The starting design was a 78-residue helical minibinder, set against the CRISPR-associated endoribonuclease Cas2 from Microvenator marinus. Its first and fourth helices lay across a largely hydrophobic face of the target's β-strands. All structures and binding outcomes here were computed, not measured.

Target: MMRIGINRIIITYDICDDSRRTDIFECLKGFGEHIQYSVFCVELNEISMTRLQAKLAELIQHDEDQVLFFDLGPVQGRGSNAVTAIGKPFKAGTRRAFVL

Starting binder: QEIEYSENEMKVIRFIASHFKKNGLDELVDFFEHMENEEDEEKEEKLLKKLYNSGSKIHLTLFIILIYIKKEKLKRLQ

From helix 1, N8 hydrogen-bonded to the backbone of target D71, while V12 and F15 covered target F70. Helix 4 ran across target I10, T12, Y37 and V39, with its K57 forming a salt bridge to target D14. This design was the first baseline, the best design so far against which each variant was compared. All edits were made to the binder.

## Variant 1: L62F

L62, in helix 4, rested against target F70. For the L62F variant, binding was predicted to be stronger than the baseline's. The phenylalanine kept that contact and also reached target L68, so the larger ring probably covered more of this hydrophobic patch. L62F joined the baseline.

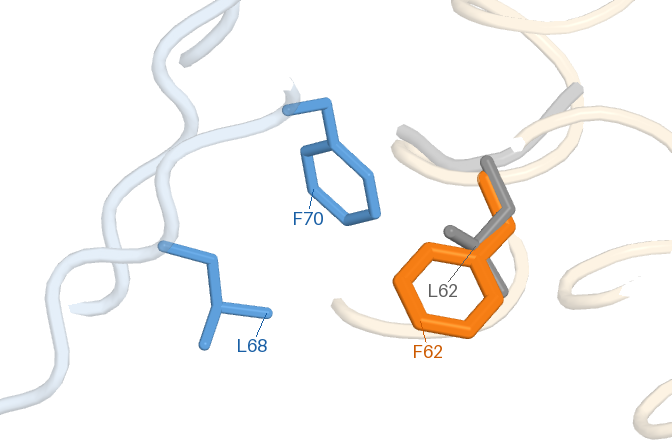
L62F beside target L68 and F70, with the old side chain gray, the new one orange and target residues blue. The close-ups each come from a single predicted structure, whose polar contacts are dashed; only those that persist from model to model count as bonds in the text.

## Variant 2: I65F

One turn along, I65 nestled among target I10, T12 and F70. With I65F applied, modelled binding weakened sharply. No reliable pose emerged, suggesting that this enclosed spot had no room for a ring. The edit was dropped.

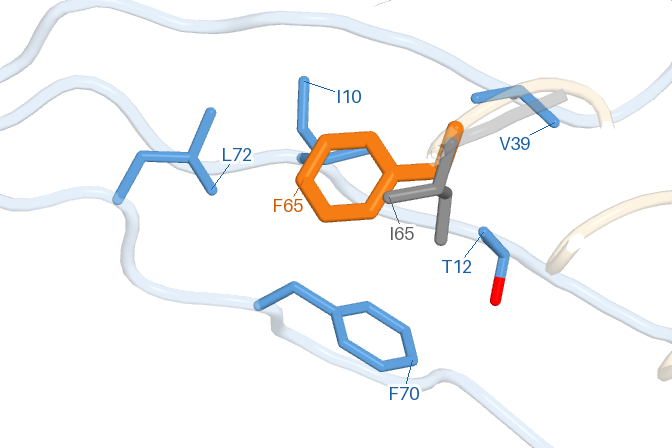
I65F overlaid on the baseline's pose, near target I10, T12, V39, F70 and L72.

## Variant 3: M10W/A17H

In helix 1, M10 had no lasting target contact and A17 only grazed target L100. The binder bearing M10W/A17H was predicted to engage less tightly than the baseline. Neither new residue held the target, and the pose shifted, bringing binder Y68 onto target L72 while K57 lost its packing on target D14. The added bulk may have disturbed the helix's seating, and both edits were discarded.

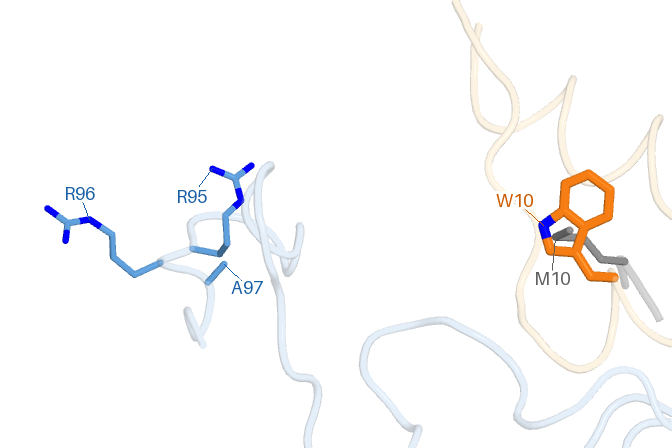
M10W with target R95, R96 and A97.

## Variant 4: E33L

E33, in helix 2, leaned on V99 and L100 at the target's C-terminus. Expected binding for E33L was on par with the baseline's. The leucine let go of that tail, and binder K57 no longer packed on target D14, so neither contact seemed to contribute much. The baseline stood.

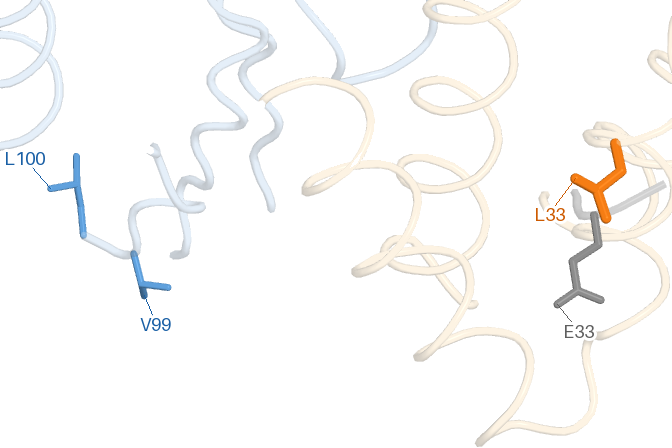
E33L with target V99 and L100.

## Variant 5: F32E/E33W

This pair replaced E33 along with its neighbor F32, which brushed target V99. With F32E/E33W applied, predicted binding weakened. Neither replacement kept hold of the target, and the binder moved, with the same gain and loss at Y68 and K57 as in variant 3. Putting a charge in place of F32 may have unsettled the binder's own packing, though the tryptophan could also have been responsible. Neither was kept.

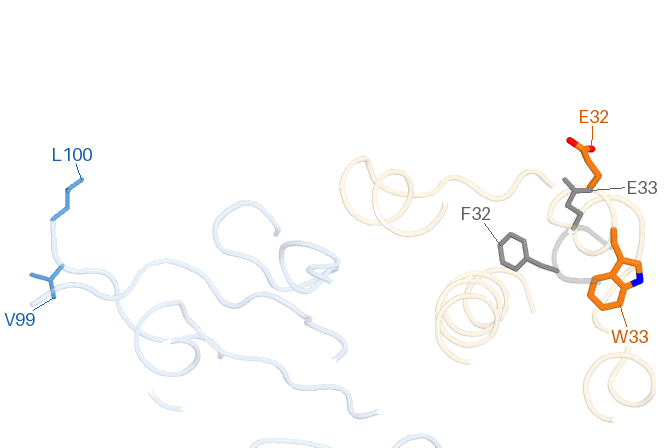
F32E/E33W with target V99 and L100.

## Variant 6: V12W/Y52V

V12 sat against target F70 and L72, and Y52, in helix 3, against target Y37. The binder bearing V12W/Y52V was predicted to engage far less tightly. It found no dependable pose. Tryptophan could have crowded one site, or valine fallen short at the other, and the pair was rejected.

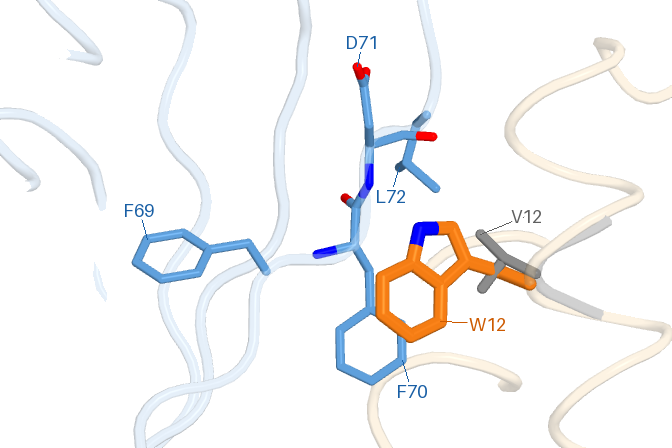
V12W overlaid on the baseline's pose, near target F69, F70, D71 and L72.

## Variant 7: F62W/I65F

F62 covered target L68 and F70, next to I65 on target I10, T12 and F70. For F62W/I65F, expected binding was much weaker than the baseline's. The complex could not be modelled with confidence. I65F had done as much alone, so this said little about tryptophan at 62, and both edits were dropped.

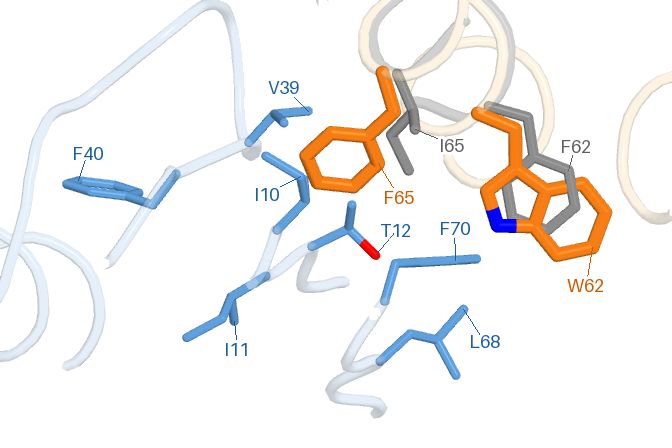
F62W/I65F overlaid on the baseline's pose, near target I10, T12, V39, L68 and F70.

## Variant 8: K57M/Y68D

K57 paired with target D14, close to the like-charged target R21, while Y68 lay on target I10, I35 and C41. With K57M/Y68D applied, computed binding fell steeply. No convincing pose remained. Burying aspartate against hydrophobic residues was a likely cost, although the salt bridge was removed at the same time. The baseline was retained.

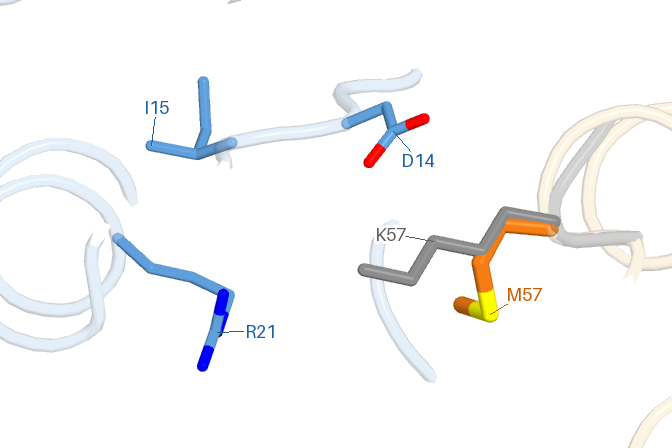
K57M overlaid on the baseline's pose, near target D14, I15 and R21.

## Variant 9: E7R/F32M

E7, in helix 1, made no persistent contact, and F32 only skimmed target V99. The binder bearing E7R/F32M was predicted to engage about as tightly as the baseline. Neither new side chain settled on the target. In a shifted pose, binder K57 traded packing on target D14 for Y37, while binder Y52 and T61 left target Y37 and V39, respectively. The interface apparently tolerated some rearrangement, but the edits were not adopted.

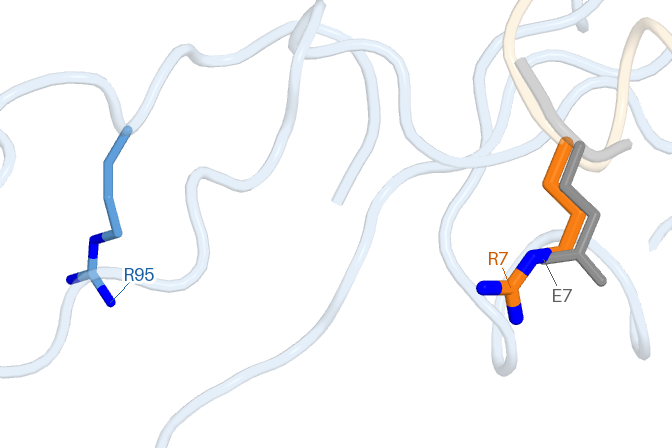
E7R with target R95.

## Variant 10: L48I/I65V

L48, in helix 3, lightly touched target Q36, and I65 met target I10, T12 and F70. For L48I/I65V, predicted binding was stronger than the baseline's. I48 now lay against target Y37, while V65 kept target I10 and F70 but gave up T12. The new packing, a looser fit at a crowded site, or both could have helped. The pair entered the baseline.

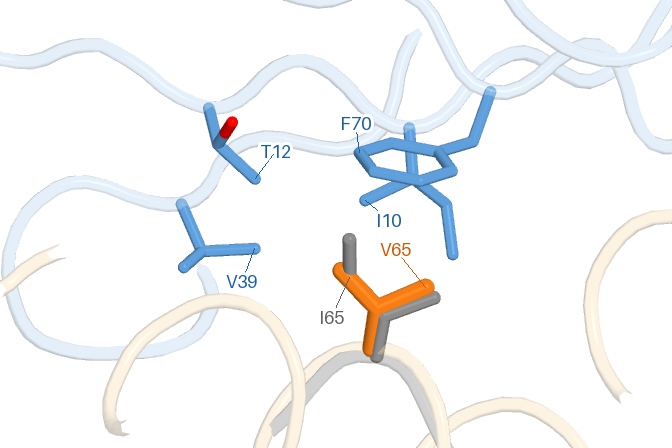
I65V with target I10, T12, V39 and F70, the old binder overlaid on the new pose.

## Variant 11: E9L/I58Y

E9, in helix 1, rested on target L72, and I58, in helix 4, just reached target Q66. With E9L/I58Y applied, modelled binding dropped drastically. There was no trustworthy pose, and the earlier contacts offered no clear explanation. Both edits were set aside.

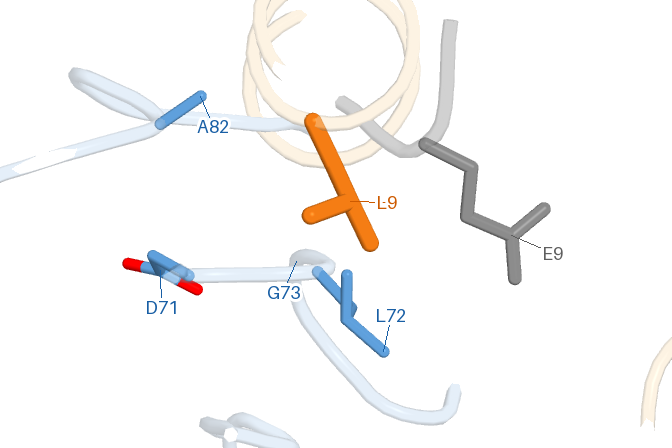
E9L overlaid on the baseline's pose, near target D71, L72, G73 and A82.

## Variant 12: I48K/F62L

I48 packed against target Y37, and F62 against target L68 and F70. The binder bearing I48K/F62L was expected to engage less tightly. K48 exchanged its packing for a hydrogen bond to target Q36, L62 lost target L68, and binder K57 slipped off target D14. Since the second edit undid the gain of variant 1, the lysine's share was unclear. The baseline stayed.

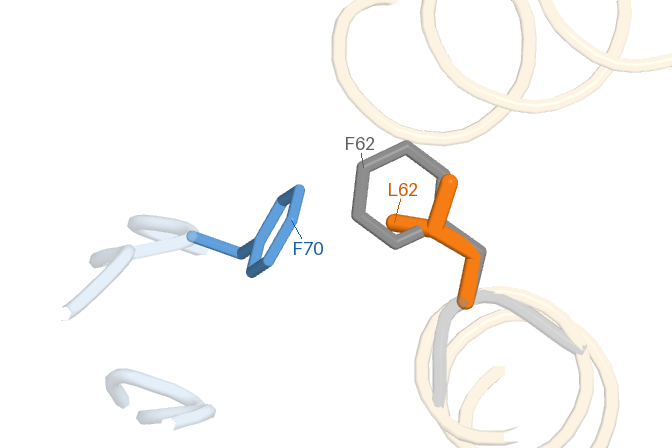
F62L with target F70, the old binder overlaid on the new pose.

## Variant 13: M35F/T61N

M35 lay in a loop without stable target contact, whereas T61, in helix 4, touched target T12, S38 and V39. For M35F/T61N, predicted binding was stronger than the baseline's. N61 kept target T12 and V39 and hydrogen-bonded to the backbone of target Y13, a good use of an amide beside a strand. That bond was a plausible source of the gain, though F35, still off the target, might have helped within the binder. Both were carried forward.

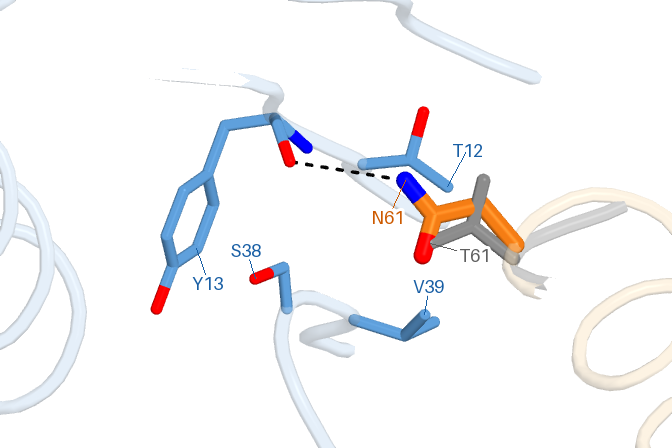
T61N with target T12, Y13, S38 and V39.

## Variant 14: E4V

E4, in the N-terminal loop, had no regular contact with the target. With E4V applied, predicted binding was essentially unchanged. The valine found no partner either, which probably explained the indifference. It was not retained.

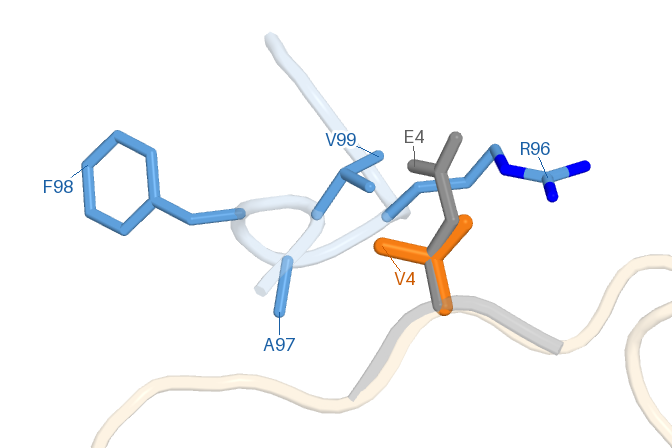
E4V with target R96, A97, F98 and V99, the old binder overlaid on the new pose.

## Variant 15: E45Q/K57R

E45, in helix 3, did not hold the target, and K57 lay against target D14. The binder bearing E45Q/K57R was predicted to engage about as tightly as the baseline. The pose shifted, and Q45 grazed target Q36. R57 stayed on target D14 and hydrogen-bonded to target S38, but neared target R21, whose repulsion may have offset the new bond. The baseline was unchanged.

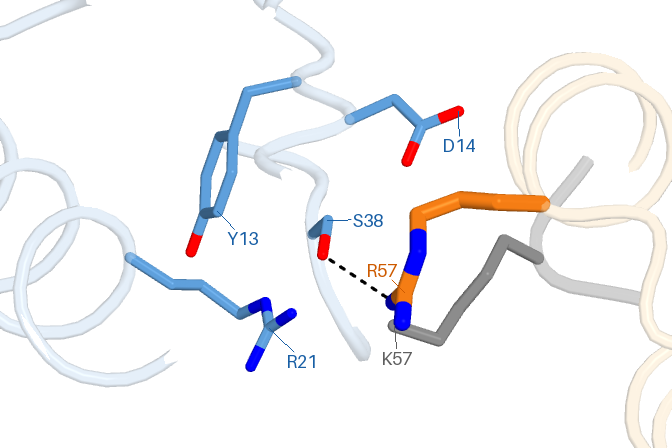
K57R with target Y13, D14, R21 and S38.

## Variant 16: I48Q/N61K

I48 contacted target Y37, while N61 touched target T12 and V39 and bonded to the target's Y13 backbone. For I48Q/N61K, expected binding was weaker than the baseline's. K61 preserved those contacts, but Q48 left Y37 to hydrogen-bond with target Q36. Binder Y68 gained target R8, and binder K57 lost target D14. As in variant 12, an exposed hydrogen bond may have been a poor substitute for packing, though burying lysine could also have been costly. Neither edit was kept.

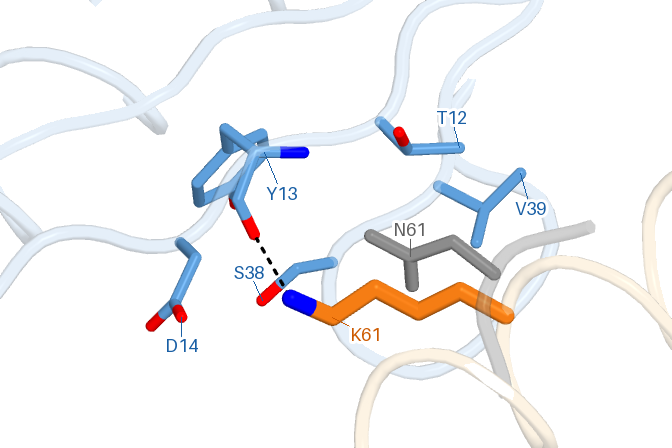
N61K with target T12, Y13, D14, S38 and V39.

## Variant 17: V12K/I48N

V12 now fitted among target F70, L72 and A82, and I48 remained on target Y37. With V12K/I48N applied, computed binding weakened greatly. No credible pose was found. A long, charged residue probably suited the hydrophobic pocket poorly, and asparagine may have sacrificed packing at 48. The pair was discarded.

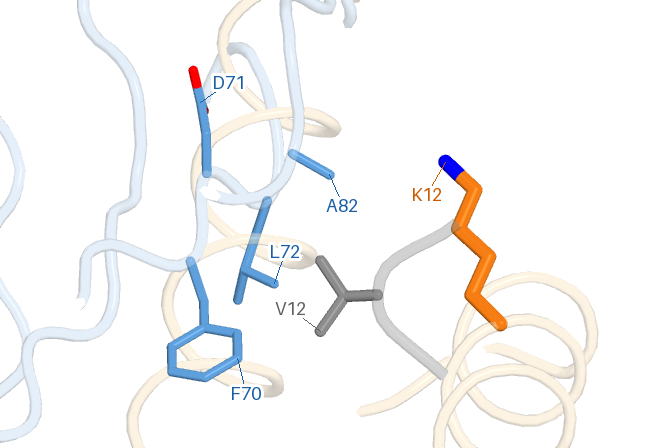
V12K overlaid on the baseline's pose, near target F70, D71, L72 and A82.

## Variant 18: V12M/K22M

V12 occupied that same pocket, while K22, further along helix 1, touched target F98. The binder bearing V12M/K22M was predicted to engage far less tightly. Again the pose was uncertain. Methionine is nonpolar, so size may have been the problem shared by the replacements at 12, although each came with a second edit. These edits were also dropped.

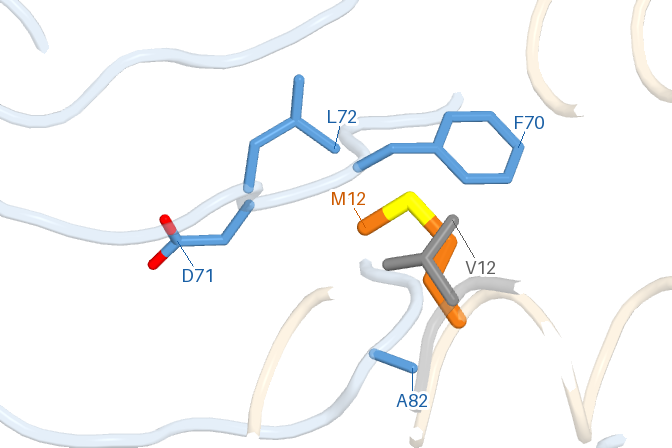
V12M with target F70, D71, L72 and A82.

## The final design

Variant 13 was the best overall. It carried M35F/L48I/T61N/L62F/I65V, had a confidently modelled interface, and was predicted to bind far more strongly than the starting design.

Final binder: QEIEYSENEMKVIRFIASHFKKNGLDELVDFFEHFENEEDEEKEEKLIKKLYNSGSKIHLNFFIVLIYIKKEKLKRLQ

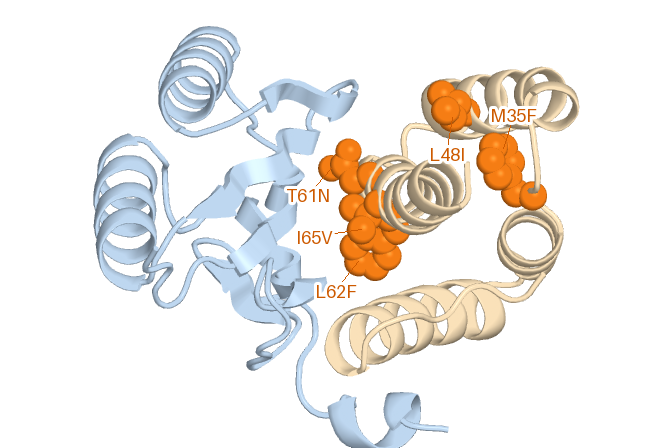
The final complex, with the target pale blue, the binder pale orange and side chains that differ from the start as orange spheres.

## What this target wants

The predictions favored hydrophobic coverage of target F70 and its neighbors, supplied by binder V12, F15, I16, F62 and V65. An aromatic ring suited position 62, where it reached target L68 and F90 and gave the only gain traced to a single edit. Positions 12 and 65 appeared to prefer compact nonpolar side chains.

Around this center, the favored design placed binder I48, Y52, L60 and I64 against target Y37, and binder Y68 over target I10, I35 and C41. Binder N8 and N61 added hydrogen bonds to the backbone at target D71 and Y13, and either lysine or arginine seemed acceptable at 57.

The predictions argued most directly against phenylalanine at 65. Paired edits also cautioned against longer or bulkier residues at 12, polar ones at 48 and aspartate at 68, while peripheral changes at 4, 7 and 33 offered no predicted gain.